Biochemist: The target is an RNA polymerase sigma-70 region 2 domain-containing protein from unclassified Gemmatimonadota, possibly just one domain of it: MTQPLTPDACLVERMAAGDRGAGQELAERHRLSVYARVYAMLIDPGAAEQVVVQTFDQAWRSAREFKASAASPLAWLVGIARGLAERRKRWMARSDSPIEPPRS

The starting binder is a nanobody: QVQLQESGGGLVQAGGSLRLSCTTSGRTSSITLLSWFRQAPGEEREFVGAITDILGMPYYADSVKGRFTISRDNAKNTFYLQMNSLKTEDTAVYYCAAQREITGFYTPEEYDYWGQGTQVTVSS

Folding the sequences together gives this model.
Amino acid sequence: MTQPLTPDACLVERMAAGDRGAGQELAERHRLSVYARVYAMLIDPGAAEQVVVQTFDQAWRSAREFKASAASPLAWLVGIARGLAERRKRWMARSDSPIEPPRS
Amino acid sequence: QVQLQESGGGLVQAGGSLRLSCTTSGRTSSITLLSWFRQAPGEEREFVGAITDILGMPYYADSVKGRFTISRDNAKNTFYLQMNSLKTEDTAVYYCAAQREITGFYTPEEYDYWGQGTQVTVSS
């Protein structure tokens, strides 16, 4: 007998209420999918892992702003990840020895 | 305004295990990322791994993946580096460090606070 998984939207609502366990469960479910999307943009495993970490940290900080009517939770996470990956890609393209990292 | 203090270093035989602790104090609510670095004599500080403060998401340097684990105990304001399958190449002074804002980069210049270091020596 199996129990249904908690819906992603419920996890995001719990994240918005301060439930760290919900955030960790959401990250465990989607970390690889987010990584695959970021890796496709960066073609650098280390940079991709760093952007994935940033993605879930930003998702945690912005969970109260999530609008289920506008996107699924995965689409929302991918949107965050794409923006971070685009910024990282521009930083990587400037110089082999950059002076300062980009600021948000 | 934030103090970091490492403990748990020592001498261990290759193949052995050791657990380091980093205790945070002061304005710890301003910290978003906690990390371990190490420095062998005559070398630059090398990133070992990091963990995010809120979600506890770890990230590791390739040289330690599968052997080292970072974890956190929020009740004790402490995070840990569990080092297994130690090699002589792991011999170094280990430092904990913290960023106030996650920058997405793990070079020493990105860190606002540093501990004083603890020696780990792995003998063959």

How does it sit?

Structural biologist: All structures and binding changes here come from computation, not laboratory measurement. Numbering runs sequentially along each chain, without an antibody scheme.

The binder lies against a helical surface. In CDR2, Ile54, Leu55 and Met57 cover a patch including target Ala27, Phe56 and Trp60. Binder Tyr59 and framework Lys65 meet target Glu49. In CDR3, Ile102 rests against target Asp57, and Phe105 against target Arg88, Trp91 and Pro101.

Biochemist: Would the Phe105Ile mutant be preferred over the starting design?

Structural biologist: No, the starting design is predicted to bind better. The mutant cannot be placed reliably, so its contacts are unknown. Isoleucine remains hydrophobic, but may lack the flat face needed against target Arg88, Trp91 and Pro101.

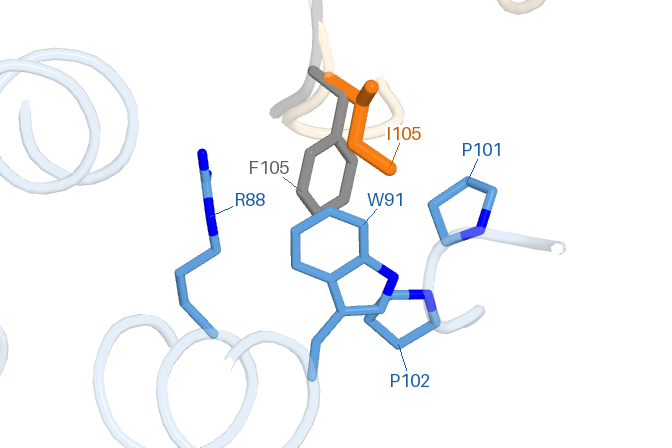
Phe105Ile laid onto the earlier pose, with the old side chain gray, the new one orange, and target Arg88, Trp91, Pro101 and Pro102 blue. In every panel, a dashed line is a polar contact in that particular model; the discussion ignores those that don't recur across predictions.

Biochemist: Is binding lower or higher after Glu110Leu?

Structural biologist: Neither; it is predicted to be essentially the same. This CDR3 glutamate touches target Pro101, and leucine also reaches target Glu100. Neither the charge nor the extra packing seems to matter much, and Glu110 stays.

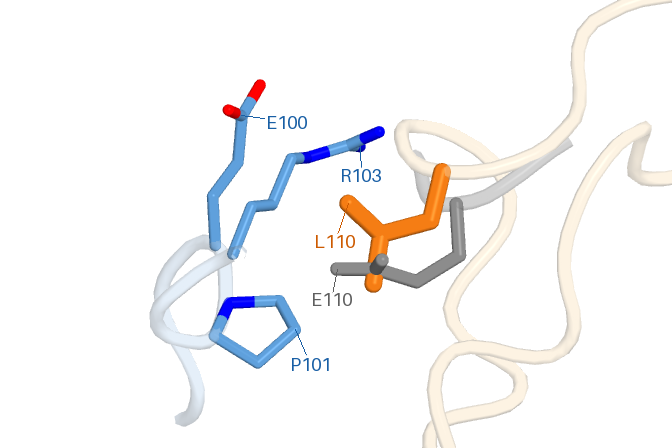
Glu110Leu beside target Glu100, Pro101 and Arg103.

Biochemist: What happens when the binder carries Gly56Arg + Ile102Arg?

Structural biologist: Predicted binding deteriorates. Originally, Gly56 in CDR2 grazes target Gln24 and binder Ile102 lies against target Asp57. An arginine could in principle pair with that aspartate, but no dependable structure emerges, and either bulky, charged replacement could be responsible.

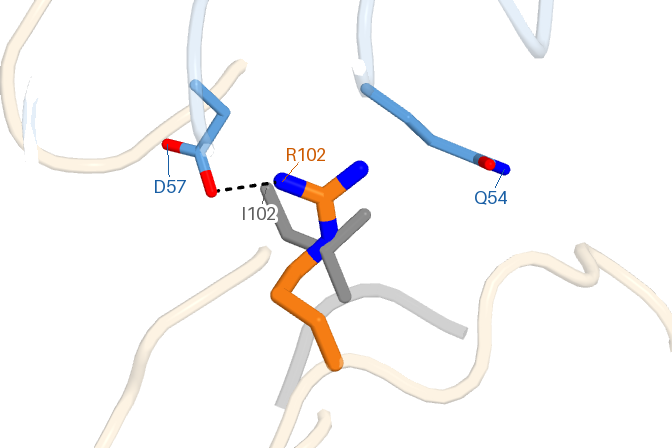
Ile102Arg with target Gln54 and Asp57.

Biochemist: Does Phe105Lys weaken or strengthen the grip?

Structural biologist: It weakens the predicted grip, and the mutant's placement is uncertain. Lysine removes the ring lying against target Trp91 and may bring a positive charge near target Arg88. Since isoleucine also loses, the missing ring is the likelier shared cause.

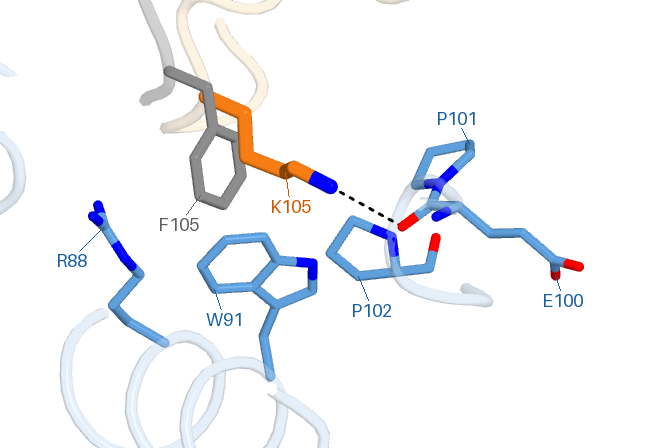
Phe105Lys with target Arg88, Trp91 and Glu100 through Pro102.

Biochemist: Does Leu33Ala help, hurt, or make no difference?

Structural biologist: It hurts in the prediction. Leu33, in CDR1, has no consistent target contact, and the mutant has no reliable pose, so contacts don't explain this. The leucine may support the binder's own loops.

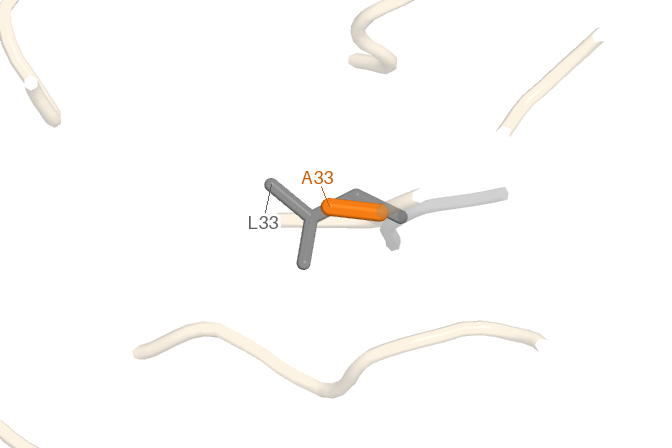
Leu33Ala, with no target residue near enough to draw.

Biochemist: Would Met57Trp be preferred over the best design so far?

Structural biologist: No, that is still the starting design, with better predicted binding. Binder Met57 fits among target Ala27, Arg31 and Phe56. A rigid indole may be too large there, though there is no trustworthy mutant pose to check.

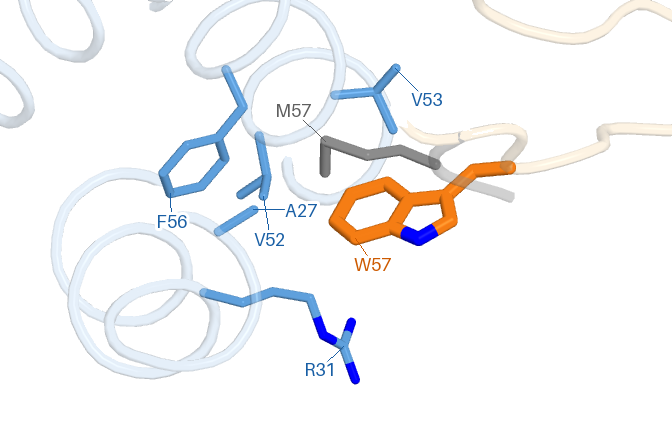
Met57Trp among target Ala27, Arg31, Val52, Val53 and Phe56.

Biochemist: Is binding lower or higher after Thr32Arg?

Structural biologist: Higher, as modelled. Threonine at this CDR1 position makes no lasting contact, whereas arginine reaches target Asp57 and forms a salt bridge. It also approaches the positive target Arg61, but the attraction apparently outweighs that repulsion. Arg32 is carried forward.

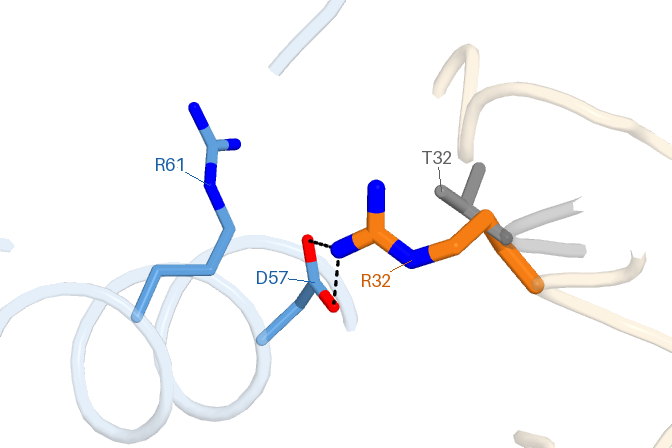
Thr32Arg with target Asp57 and Arg61.

Biochemist: With Arg32 in place, what happens with Leu33Ala?

Structural biologist: Predicted binding deteriorates sharply. Binder Leu33 only brushes target Val53, and the mutant cannot be positioned with confidence. Losing on both backgrounds, with so little direct contact at stake, suggests a structural role for the leucine.

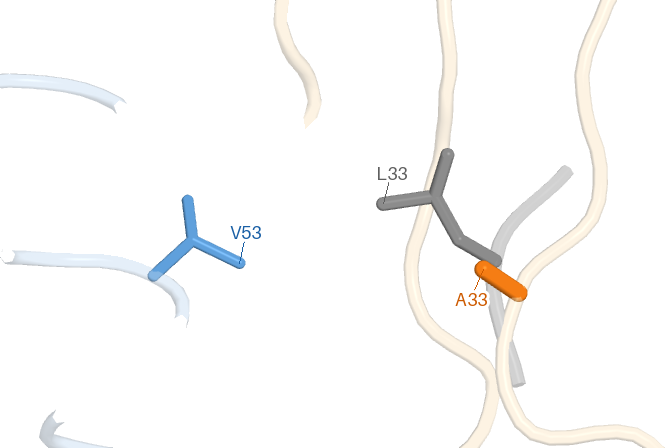
Leu33Ala near target Val53.

Biochemist: Does Tyr59His + Gly104Ser weaken or strengthen the grip?

Structural biologist: Neither; the computed grip is essentially unchanged. Histidine keeps tyrosine's packing against target Glu49 and adds a hydrogen bond to it. In CDR3, serine loses glycine's backbone hydrogen bond to target Arg88 and only skims target Gln50. The backbones of binder Ile102 and Thr103 gain bonds to target Gln54 and Gln50, but binder Arg32 loses its salt bridge. Gains and losses may cancel, and neither replacement is kept.

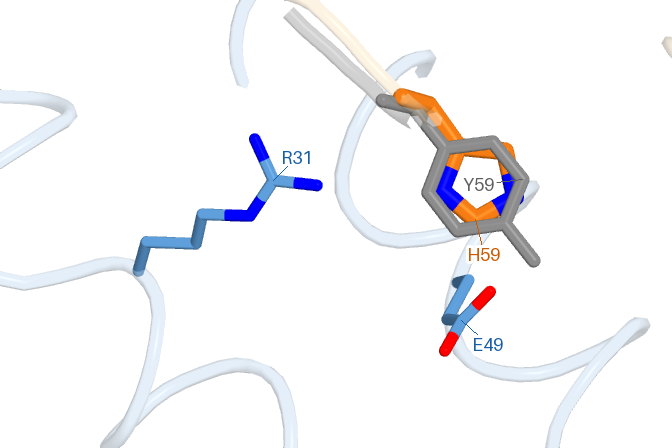
Tyr59His with target Arg31 and Glu49.

Biochemist: Is Ile54Val helpful, harmful or neutral?

Structural biologist: Neutral, by prediction. Valine is one carbon smaller but still lies against target Arg20 and Trp60, so the shorter branched side chain seems sufficient. Ile54 stays.

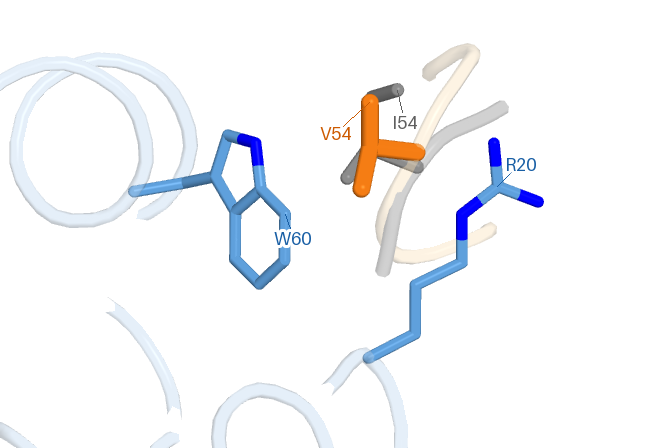
Ile54Val against target Arg20 and Trp60.

Biochemist: Would Pro58Lys be preferred over the best design so far?

Structural biologist: Yes, it is predicted to bind better. This CDR2 proline's backbone hydrogen-bonds to target Arg31, whereas lysine hardly meets that residue, so its own contacts don't explain the gain. Next door, binder Met57 now reaches target Val53; perhaps removing proline's constraint lets the loop settle differently. Lys58 is kept.

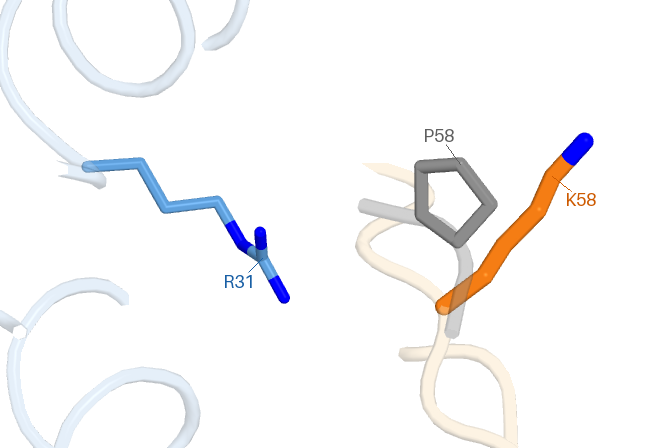
Pro58Lys beside target Arg31.

Biochemist: Is binding lower or higher after Gly104Gln + Tyr106Asn?

Structural biologist: Predicted binding is higher. Where glycine bonds to target Arg88 through its backbone, glutamine both hydrogen-bonds to it and rests against target Trp91. Asparagine gives up most of tyrosine's contact with target Gln50. Binder Phe105 shifts from target Arg88 to Gln50 and Val53, and binder Arg32 gains packing against target Arg61. CDR3 appears to repack, and neither replacement can take the credit alone. Both are carried forward.

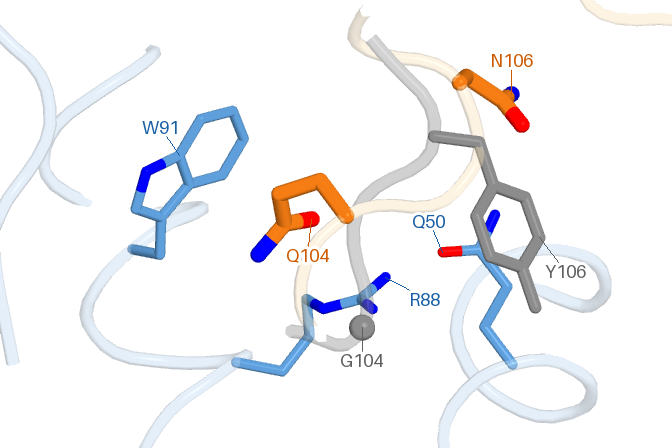
Gly104Gln + Tyr106Asn, with the old binder laid onto the new pose, beside target Gln50, Arg88 and Trp91.

Biochemist: What happens when this design carries Phe105Asn?

Structural biologist: Binding is expected to deteriorate. The ring's packing against target Gln50 and Val53 gives way to glancing contact with target Gln50 and Arg88. Some hydrogen bonds appear elsewhere, but binder Leu55 loses its bond to target Gln24. Even in its new setting, position 105 seems to need a large nonpolar ring.

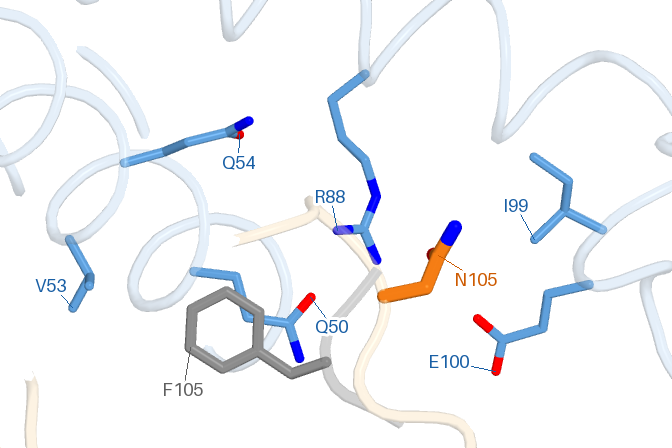
Phe105Asn with target residues including Gln50, Val53 and Arg88.

Biochemist: Does Met57Phe weaken or strengthen the grip?

Structural biologist: It weakens the modelled grip. Phenylalanine retains target Ala27, Val53 and Phe56 but loses Arg31, while binder Leu55 picks up target Arg20. Together with the tryptophan result, this suggests that flexible methionine fits the site better than a rigid ring.

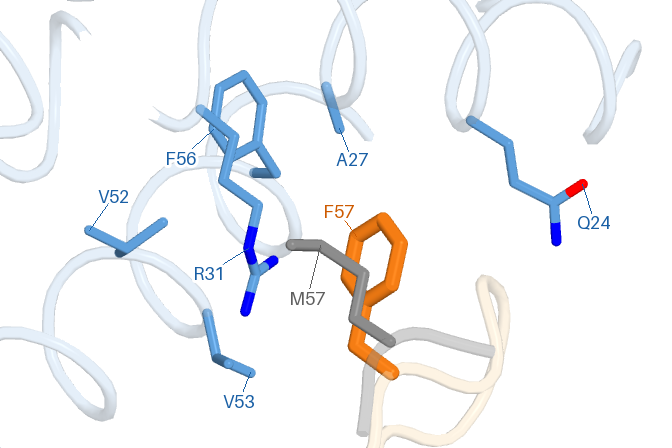
Met57Phe among target residues including Ala27, Arg31, Val53 and Phe56.

Biochemist: How do you rate Ile102His: helpful, harmful or neutral?

Structural biologist: Very harmful, in the prediction. Both residues lie against target Gln54 and Asp57 and make a backbone hydrogen bond to Gln54, so the contacts leave this unexplained. Isoleucine's shape or nonpolar character may matter.

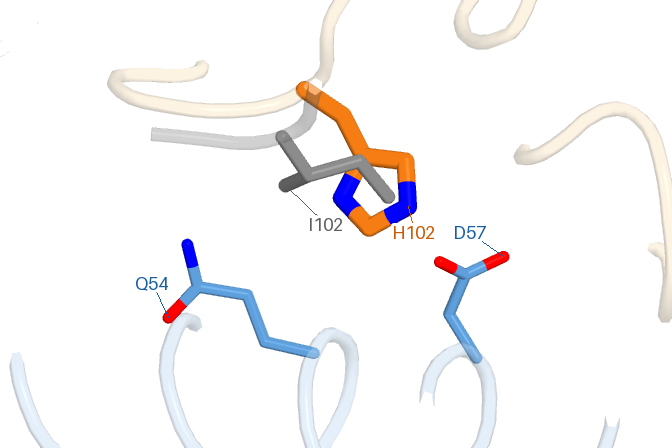
Ile102His against target Gln54 and Asp57.

Biochemist: Would Ile54Leu + Phe105His be preferred over the best design so far?

Structural biologist: No, it is predicted to bind far worse. Leucine keeps target Trp60 but loses Arg20. Histidine leaves target Gln50 and Val53 to pack and hydrogen-bond with target Trp91. Binder Met57 also loses target Ala27, and binder Tyr59 trades target Glu49 for Val53. The result fits a preference for phenylalanine at 105, but the two replacements cannot be separated.

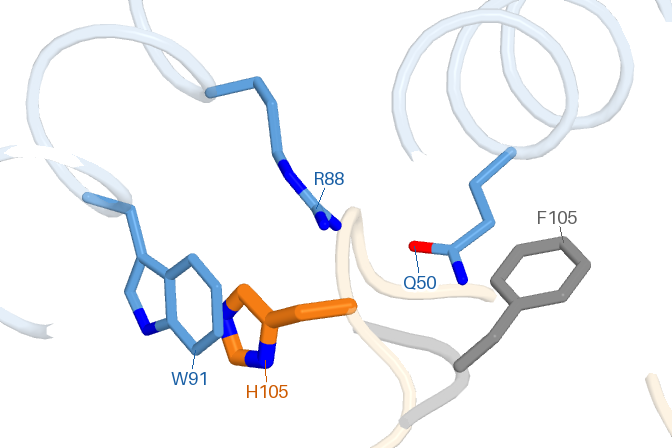
Phe105His, with the old binder laid onto the new pose, near target Gln50, Arg88 and Trp91.

Biochemist: Is binding lower or higher after Ile102Glu?

Structural biologist: Much lower, as computed. The backbone bond to target Gln54 survives, but packing against it goes, and the new carboxylate sits near target Asp57. Repulsion plausibly contributes, although histidine also fares badly, so losing isoleucine's nonpolar fit may be the common problem.

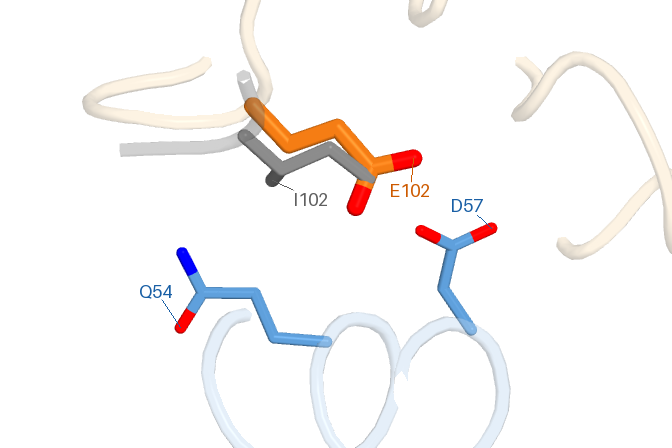
Ile102Glu beside target Gln54 and Asp57.

Biochemist: What happens with Arg32Leu + Tyr59Trp?

Structural biologist: Predicted binding falls steeply. Leucine loses the salt bridge and scarcely reaches target Asp57 or Arg61. Tryptophan adds a hydrogen bond to target Glu49 but loses tyrosine's packing against target Gly46 and Gln50. Given the gain from Thr32Arg, the missing bridge is a reasonable suspect, though tryptophan may share the blame.

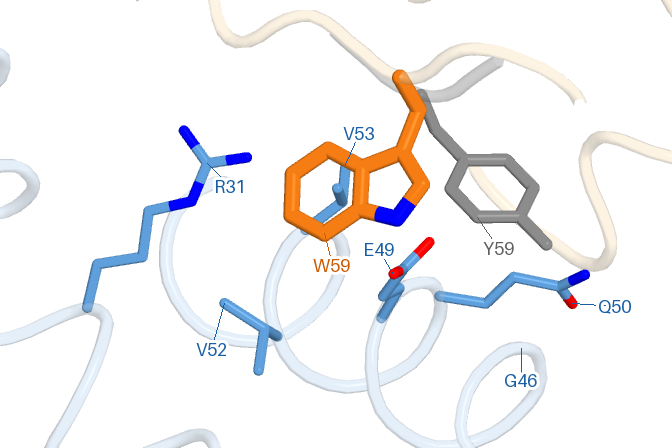
Tyr59Trp with target residues including Gly46, Glu49 and Gln50.

Biochemist: Which design is best overall?

Structural biologist: The one carrying Thr32Arg + Pro58Lys + Gly104Gln + Tyr106Asn. It is predicted to bind far better than the start, with a confidently modelled interface.

Its sequence is: QVQLQESGGGLVQAGGSLRLSCTTSGRTSSIRLLSWFRQAPGEEREFVGAITDILGMKYYADSVKGRFTISRDNAKNTFYLQMNSLKTEDTAVYYCAAQREITQFNTPEEYDYWGQGTQVTVSS

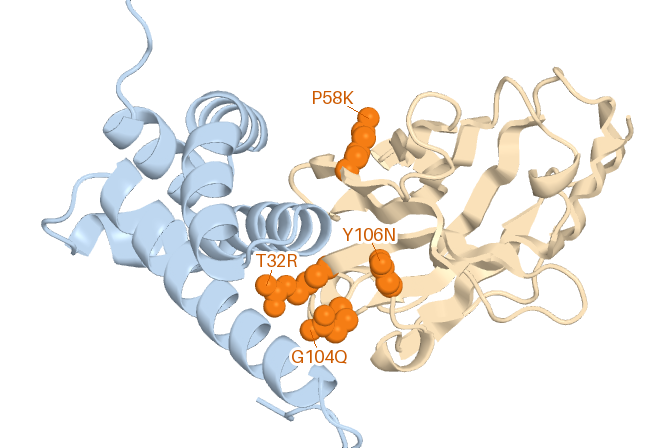
The whole final complex, with the target pale blue, the binder pale orange and the side chains that differ from the start as orange spheres.

Biochemist: What does this target want from a binder?

Structural biologist: The predictions favor nonpolar packing flanked by complementary charges. In CDR2, that means isoleucine or valine at 54 against target Arg20 and Trp60, Leu55 against target Phe56 and Trp60, and flexible Met57 by target Ala27 and Val53, with lysine preferred to proline at 58. Binder Arg32 pairs with target Asp57, while binder Tyr59 and Lys65 meet target Glu49. Leu55 and Lys65 are never varied, so their roles rest on modelled contacts alone.

In CDR3, the predictions favor Ile102 against target Gln54 and Asp57, Phe105 against target Gln50 and Val53, and Gln104, introduced together with Asn106, against target Arg88 and Trp91.

They argue against aromatic rings at binder position 57, histidine or glutamate at 102, giving up phenylalanine at 105, and trimming Leu33 to alanine, even though that leucine hardly meets the target.